Mutating an antibody Fv against a bacterial coiled coil domain-containing protein

Target, a bacterial coiled coil domain-containing protein: MSEKEAYEKKLQAQLDEWNSEIDKLKAKADKAEADAQLEYYQQIDALREKQEKSNQKLDELKSASDDAWKDLKTGIDSALDSLGRSLESAKSRFK

Starting Fv, with heavy and light chains each numbered sequentially: VH: QVQLVQSGAEVKKPGSSVKVSCKASGGSLSNVLVSWVRQAPGQGLEWMGGIIPTSGKINYAQKFQGRVTITADESTSTAYMELSSLRSEDTAVYYCARRPLRLGDLGDNAVWGQGTMVTVSS VL: QSVLTQPPSVSGAPGQRVTISCTGGNSNIGGDLLAHWYQQLPGAAPKLLIYGNDRRPSGVPDRFSGSQSGTSASLAITGLQADDEADYYCQSLDFDSSQPFFGGGTQLTVL

Folding the sequences together gives this model.
């Protein structure tokens, strides 16, 4: 397995896991009271915007050549780090 | 363009109740939060409670628990706030505010009513 | 005593930049709950100015901006104009109480 392929699979698995976690947060938000529900829905919308950005960067990686893919790595790592931190913070708030 | 039109000013005696209406025109109360916020003369904004009319979910400020009742009628696109056992410190302008639930919709659809002055005096 | 603390007043000259702070705690802004900002012109109802920390509604000029760091949110106004003279309120949900709170308000004077 190439270094690129290993990186791709790791990212895909991480994004799939976070997608499931965001869906669980949505289920909790659906049960929240009025003002809290608004807050939680808006936080989920922000998480899903970051998720879409991260998915777009993964698609760029899959299309990149073996010679060019490392130029994308810093931007991809930054996007996933941002999404991961935001998700962990949301998990601590949604009861 | 949605607007919130509130009922007119009221003068009340201590111990009575007031019910303020908030009607949406040019839009609906679907998939929104309607909040009630008051402002005593020369003071800041104070959240009283909120309702999501489509689901009936409600949240009341702890300070007003037991004295405030918030309702909505989807068929008339009108929300209501009733405050009971009025005191002189309840003298304030009462606002309703409408906010969409979703982040992408919030900008142009977040509006406040004009306010309703409620004066409590003997 | 407000859960969200704002300075009571700020001032600036026309064309200058001012910032208004909104300091909360770990159960609200510090816990990454969103901050919203409202402008209240004299004699008027409040108007949404900034939502979701840093987003502007349509019709709000880009000289108004918002940010969040740690337990604080900040509203910045550049190119200050006489018409910006108003009261400004921040708002955030507090997740321990599940209730939204307004800051105490900041009176902006344009000198």
């Amino acid at each position: 397995m190439s270094e690129k392929e290993a990186y791709e699979k790791k990212l895909q698995a991480q994004l799939d896991e976070w997608n499931s976690e965001i869906d669980k947060l949505k289920a909790k938000a659906d049960k929240a009271e009025a003002d809290a529900q608004l807050e939680y829905y808006q936080q989920i919308d922000a998480l899903r915007e970051k998720q879409e950005k991260s998915n777009q960067k993964l698609d760029e990686l899959k299309s990149a050549s073996d010679d060019a893919w490392k130029d994308l790595k810093t931007g991809i790592d930054s996007a996933l780090d941002s999404l991961g931190r935001s998700l962990e913070s949301a998990k601590s708030r949604f009861k | 363009q949605v607007q919130l039109v509130q009922s007119g000013a009221e003068v009340k005696k201590p111990g009575s109740s007031v019910k303020v209406s908030c009607k949406a025109s040019g839009g609906s109360l679907s998939n929104v939060l309607v909040s009630w916020v008051r402002q005593a003369p020369g003071q800041g904004l104070e959240w009283m409670g909120g309702i999501i009319p489509t689901s009936g979910k409600i949240n009341y400020a702890q300070k007003f628990q037991g004295r405030v009742t918030i309702t909505a009628d989807e068929s008339t696109s009108t929300a209501y706030m009733e405050l009971s056992s009025l005191r002189s410190e309840d003298t304030a302008v009462y606002y309703c505010a409408r906010r969409p639930l979703r982040l992408g919709d919030l900008g142009d659809n977040a509006v406040w009513g004009q306010g309703t002055m409620v004066t409590v005096s003997s | 005593q407000s859960v969200l603390t704002q300075p009571p007043s700020v001032s600036g000259a026309p064309g200058q930049r001012v910032t208004i702070s909104c300091t909360g705690g770990n159960s609200n802004i510090g816990g990454d709950l969103l901050a919203h900002w409202y402008q209240q012109l004299p004699g008027a109802a409040p108007k949404l100015l900034i939502y979701g920390n840093d987003r502007r509604p349509s019709g709000v000029p880009d000289r108004f901006s918002g940010s969040q760091s740690g337990t604080s949110a900040s509203l910045a106004i550049t190119g200050l104009q006489a018409d910006d003279e108003a009261d400004y309120y921040c708002q955030s949900l507090d997740f321990d109480s599940s209730q939204p709170f307004f800051g105490g308000g900041t009176q902006l004077t344009v000198l």

All structures and binding outcomes here are computed rather than measured.

1. Heavy L101P + light L93A, binder against the target: a large predicted regression from the starting parent sequence. In the parent, heavy Leu101 in CDR-H3 rests against target Leu38 and Tyr41, while light Leu93 in CDR-L3 covers target Asp35, Ala36 and Glu39. The variant yields no reliable complex. Both mutations remove hydrophobic surface, and proline also constrains the backbone, so either could be responsible.

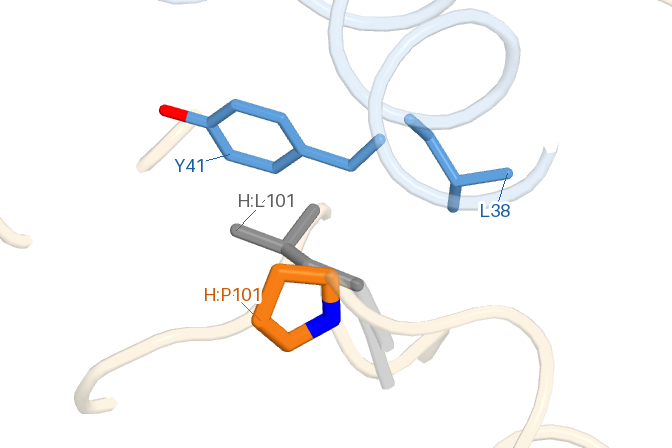
Heavy L101P is overlaid on the parent pose near target Leu38 and Tyr41, with the old side chain gray, the new one orange and target residues blue. Only one of the repeated predictions is pictured each time, with dashes for its possible hydrogen bonds; the text follows the consensus of the predictions, so the two can differ.

2. If heavy G50S + light L93R is introduced, predicted binding weakens sharply. Heavy Gly50 in CDR-H2 only grazes target Ala34 and Asp35. Arginine at light 93 might seem suited to target Asp35 and Glu39, but the variant cannot be placed with confidence. Crowding at either position is a possible cause.

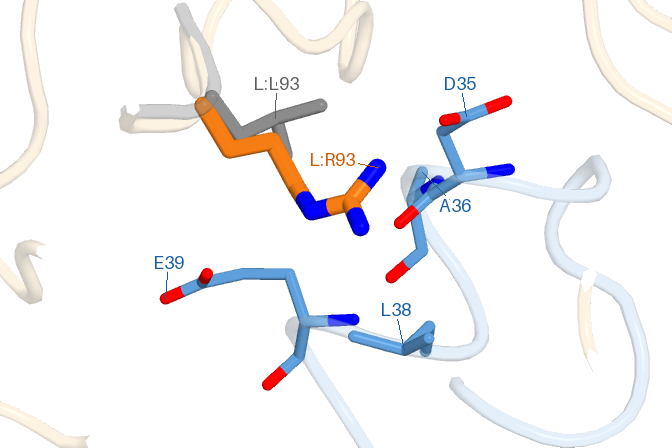
Light L93R is overlaid on the parent pose near target Asp35, Ala36, Leu38 and Glu39.

3. Here heavy I52K + light D32Y greatly lowers predicted binding. Heavy Ile52 in CDR-H2 lies against target Ala34 and Gln37. Light Asp32 in CDR-L1 hydrogen-bonds to target Ser89 and, through its backbone, Gln43. The new arrangement is uncertain; a charge at a packing position and a bulky ring replacing a small acceptor could each be costly.

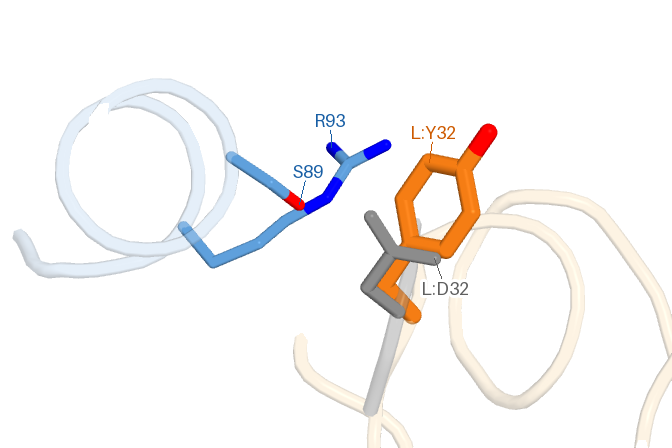
Light D32Y is shown with target Ser89 and Arg93.

4. The heavy G50M + light L33D variant, set against the parent sequence, is a far weaker predicted binder. Light Leu33 in CDR-L1 contacts target Glu39 and Arg93. No dependable pose emerges, but aspartate may be repelled by Glu39, and methionine may not fit where heavy Gly50 sits.

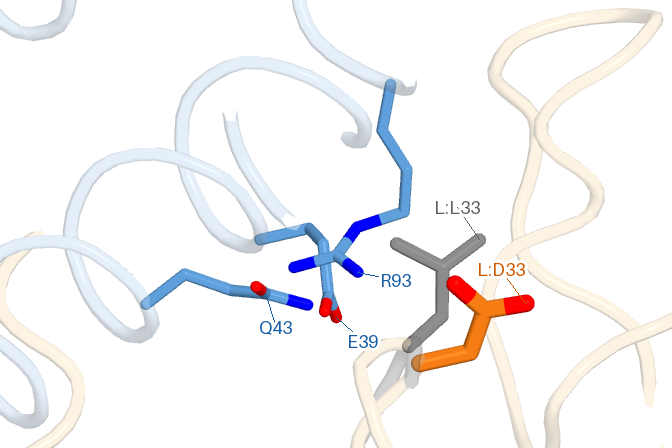
Light L33D is overlaid on the parent pose near target Glu39, Gln43 and Arg93.

5. If heavy G50V + heavy I52V goes ahead, the parent sequence remains by far the better predicted binder. These CDR-H2 mutations add a branched side chain near target Asp35 and shorten the one meeting target Ala34 and Gln37. With the variant's placement unresolved, crowding cannot be told apart from lost packing.

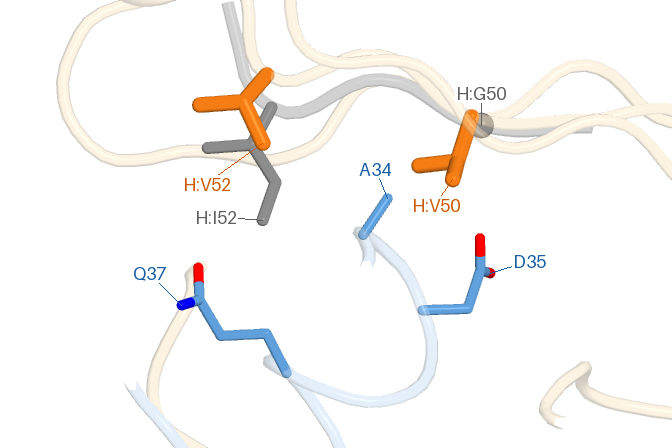
Heavy G50V + heavy I52V is overlaid on the parent pose near target Ala34, Asp35 and Gln37.

6. Heavy R99P + light L33F, binder against the target: a large predicted regression. Heavy Arg99 leans on target Leu38, and proline there may distort CDR-H3. Phenylalanine keeps light 33 hydrophobic but may be too broad beside target Glu39 and Arg93. There is no trustworthy complex to check either idea against.

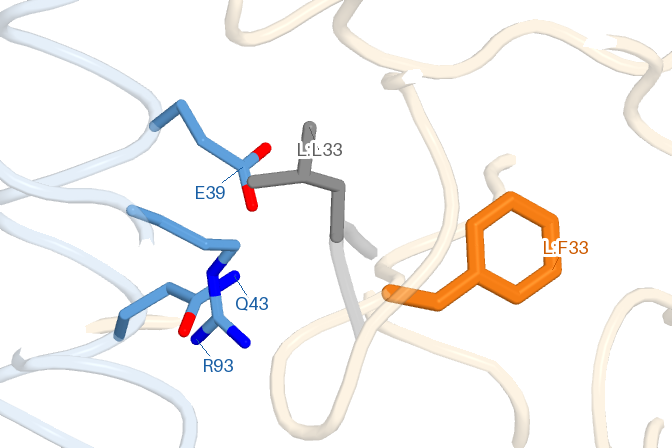
Light L33F is overlaid on the parent pose near target Glu39, Gln43 and Arg93.

7. If heavy R102L + light L34I is introduced, binding is expected to weaken greatly. Heavy Arg102 in CDR-H3 forms a salt bridge with target Asp45, though it also lies near the like-charged target Arg48. Light Leu34 contacts target Glu39, Gln42 and Gln43, and its backbone hydrogen-bonds to Glu39. The variant's pose is doubtful, but leucine offers Asp45 no polar partner, and isoleucine's branching may disturb CDR-L1.

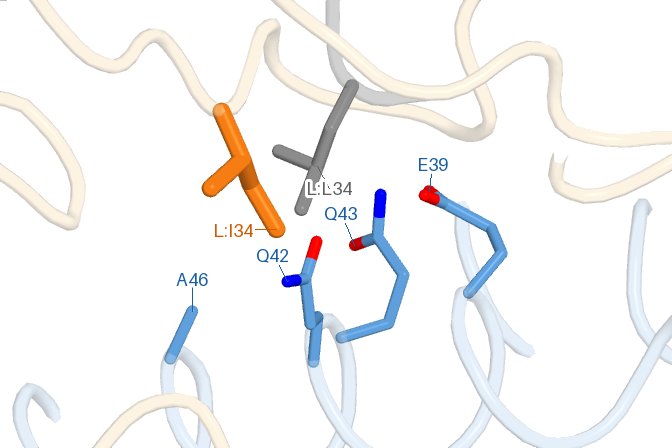
Light L34I is shown with target Glu39, Gln42, Gln43 and Ala46.

8. Here heavy L101Y + light L33R lowers predicted binding. Heavy Tyr101 still meets target Tyr41 and adds a hydrogen bond to Gln37 and a backbone one to Gln42, but loses Leu38. Light Arg33 retains leucine's contacts and adds a hydrogen bond to the backbone of target Arg93. The new bonds may not repay the lost hydrophobic contact and the cost of burying polar groups.

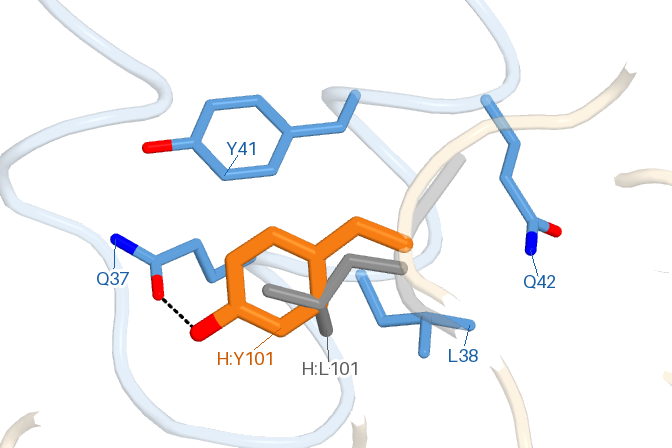
Heavy L101Y is shown with target Gln37, Leu38, Tyr41 and Gln42.

9. The heavy S35N + heavy L101K variant is a far weaker predicted binder than the parent sequence. Heavy Asn35 in CDR-H1, like serine, only brushes target Asp35. Heavy Lys101 keeps target Leu38 but loses Tyr41. The pose shifts, and light Asp32 loses its hydrogen bond to target Ser89. Together with the earlier variants, this suggests that leucine suits heavy 101 by reaching both hydrophobic partners.

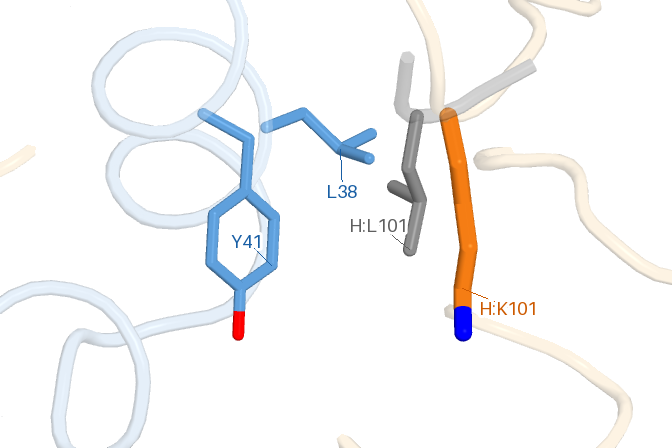
Heavy L101K is shown with target Leu38 and Tyr41.

10. If light L93F + light P100T goes ahead, the parent sequence is outperformed in predicted binding. Light Phe93 covers the same target residues as leucine, Asp35, Ala36 and Glu39, with a broader surface. Also in CDR-L3, light Thr100 hydrogen-bonds to Asp35, where proline only made nonpolar contact. Heavy Lys57 loses touch with target Gln37. The ring, the hydroxyl or both may explain the gain. This variant becomes the parent sequence.

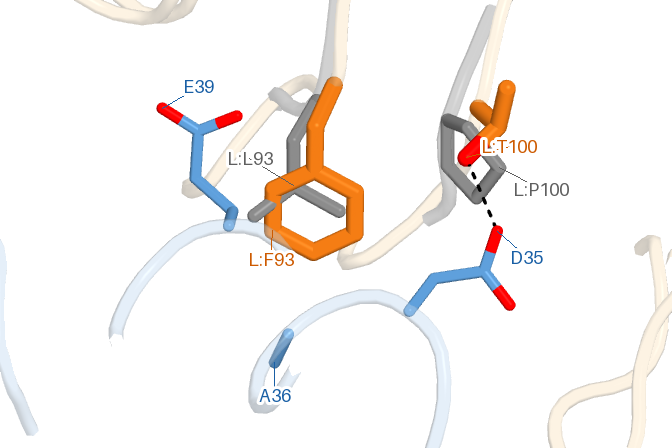
Light L93F + light P100T is shown with target Asp35, Ala36 and Glu39.

11. Heavy G50E + light G31D, binder against the target: a large predicted regression from the new parent. Light Gly31 in CDR-L1 makes a backbone hydrogen bond to target Arg93, perhaps in a conformation that aspartate adopts poorly. Heavy Glu50 would bring bulk and negative charge near target Asp35. The variant has no convincing pose, so both explanations stay tentative.

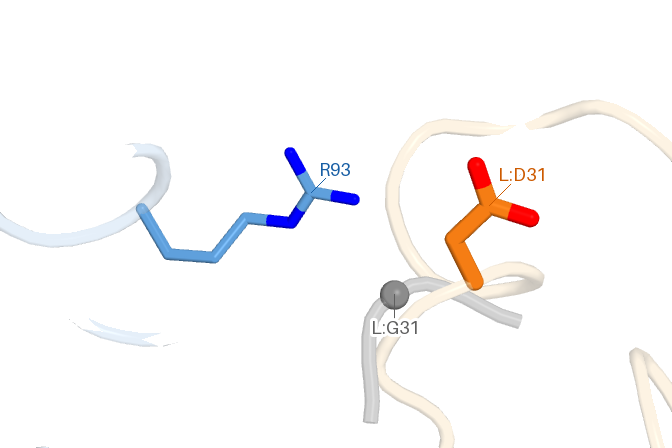
Light G31D is overlaid on the parent pose near target Arg93.

12. If heavy R102H + heavy L106V is introduced, predicted binding improves. Heavy His102 keeps arginine's contact with target Tyr41 and replaces the salt bridge to Asp45 with close packing and a hydrogen bond. Heavy Val106, also in CDR-H3, gives up leucine's marginal contact with target Gln42, and heavy framework Trp47 gains a hydrogen bond to target Asp35. A compact polar ring may suit heavy 102, although valine's share is unknown. Both mutations are carried forward.

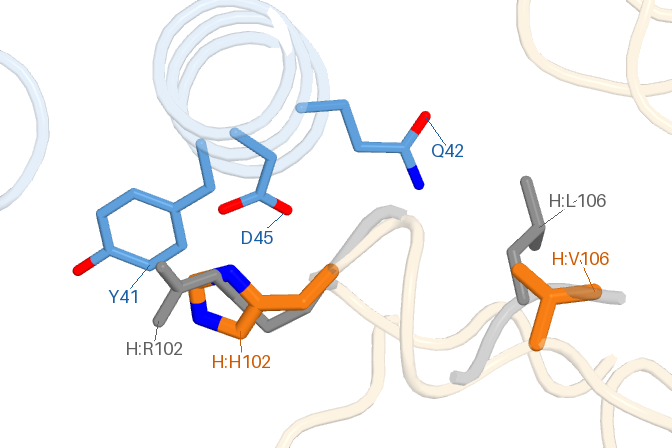
Heavy R102H + heavy L106V is shown with target Tyr41, Gln42 and Asp45.

13. Here heavy L103I + light D96S lowers predicted binding. Heavy Ile103 in CDR-H3 keeps leucine's contacts with target Gln42 and Asp45, including the backbone hydrogen bond, but no longer reaches Ala46. In CDR-L3, light Ser96 loses aspartate's faint contact with target Lys95, while light Phe93 and Phe95 lose target Glu39 and Arg93, respectively. Looser packing in both chains is a plausible cause.

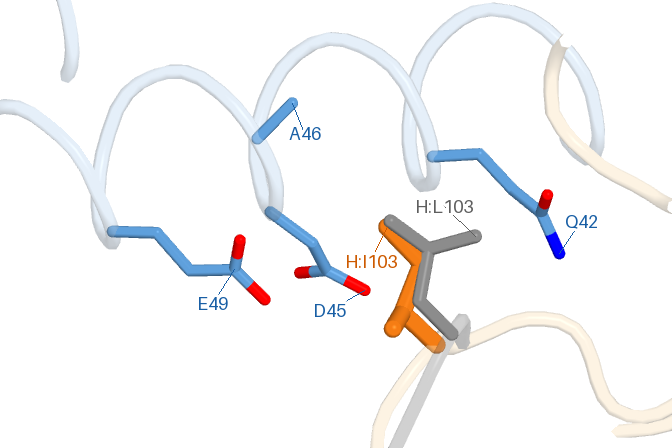
Heavy L103I is shown with target Gln42, Asp45, Ala46 and Glu49.

14. The heavy I52M + heavy L103S variant, set against the parent sequence, is a much weaker predicted binder. Heavy Met52 adds target Leu38 to isoleucine's contacts. Heavy Ser103 keeps the backbone bond to target Asp45 but loses the packing against Gln42, Asp45 and Ala46. Target Gln42 trades a hydrogen bond with the heavy Pro100 backbone for one with heavy Arg99. Losing the leucine surface seems the likelier cause, though it is not isolated.

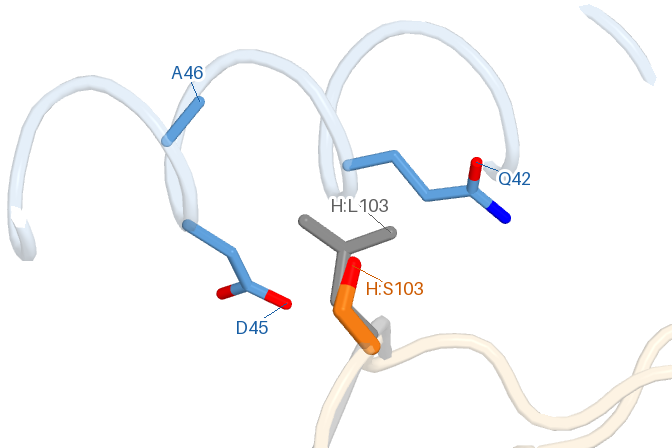
Heavy L103S is shown with target Gln42, Asp45 and Ala46.

15. If heavy H102R + light R55K goes ahead, the parent sequence stays the better predicted binder. Heavy Arg102 still lies against target Tyr41 and Asp45 and restores the salt bridge. Light Lys55 in CDR-L2 preserves arginine's salt bridge to target Glu49. The contacts do not explain the decline.

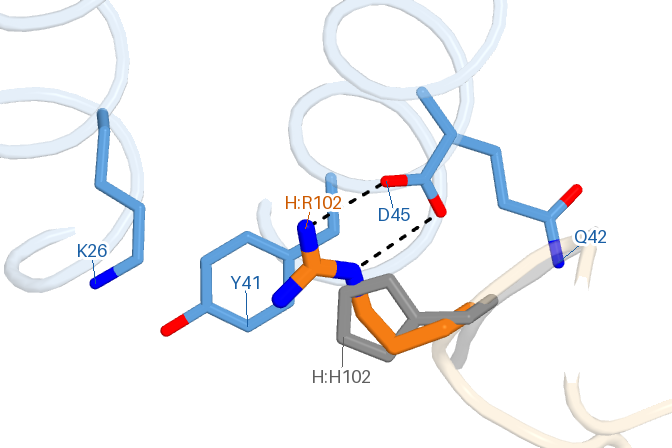
Heavy H102R is shown with target Lys26, Tyr41, Gln42 and Asp45.

16. Light R55K + light D96E, binder against the target: essentially no predicted change, and the parent sequence is kept. Light Lys55 again pairs with target Glu49, and light Glu96, like aspartate, only skims target Lys95. Both mutations conserve charge. Lysine's apparent tolerance here points to heavy H102R as the cause of the previous decline.

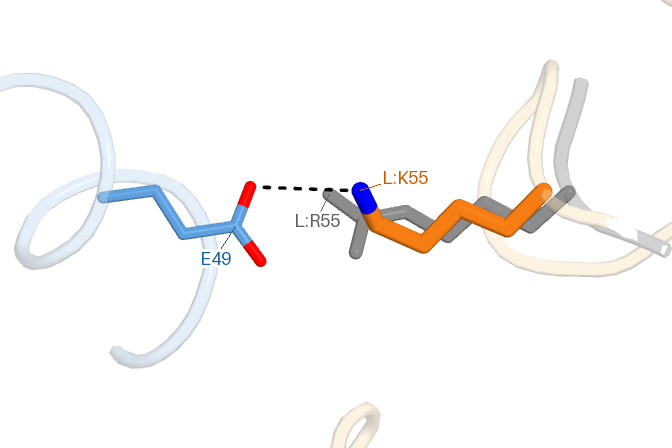
Light R55K is shown with target Glu49.

The best design is variant 12, carrying heavy R102H + heavy L106V + light L93F + light P100T. It is predicted to bind far better than the start, with a confidently modelled interface.

Final sequence: VH: QVQLVQSGAEVKKPGSSVKVSCKASGGSLSNVLVSWVRQAPGQGLEWMGGIIPTSGKINYAQKFQGRVTITADESTSTAYMELSSLRSEDTAVYYCARRPLHLGDVGDNAVWGQGTMVTVSS VL: QSVLTQPPSVSGAPGQRVTISCTGGNSNIGGDLLAHWYQQLPGAAPKLLIYGNDRRPSGVPDRFSGSQSGTSASLAITGLQADDEADYYCQSFDFDSSQTFFGGGTQLTVL

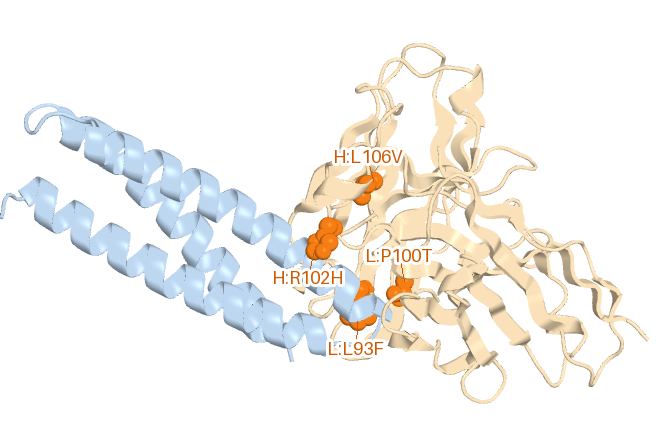
The final complex is shown with the target pale blue, the binder pale orange and the side chains that differ from the start as orange spheres.

The predictions favor hydrophobic side chains fitted along the target helix from Ala34 to Ala46. Heavy Leu33 and Ile52 meet the region around target Ala34, heavy Leu101 spans target Leu38 and Tyr41, and heavy Leu103 covers target Gln42, Asp45 and Ala46. Around target Asp35, they favor an aromatic ring at light 93 together with a hydroxyl at light 100. At target Asp45, histidine appears preferable to arginine at heavy 102, while target Glu49 seems to accept either arginine or lysine at light 55. Light Gly31, Leu33 and Phe95 hold target Arg93.

The predictions disfavor replacing heavy Gly50, putting proline at heavy 99 or 101, exchanging the leucines at heavy 101 and 103, and altering heavy Ile52 or light 31 to 34. Each caution comes from paired mutations, so blame at any single position is provisional. Extra hydrogen bonds or salt bridges do not guarantee better predicted binding; the favored variants add them while keeping the central packing intact.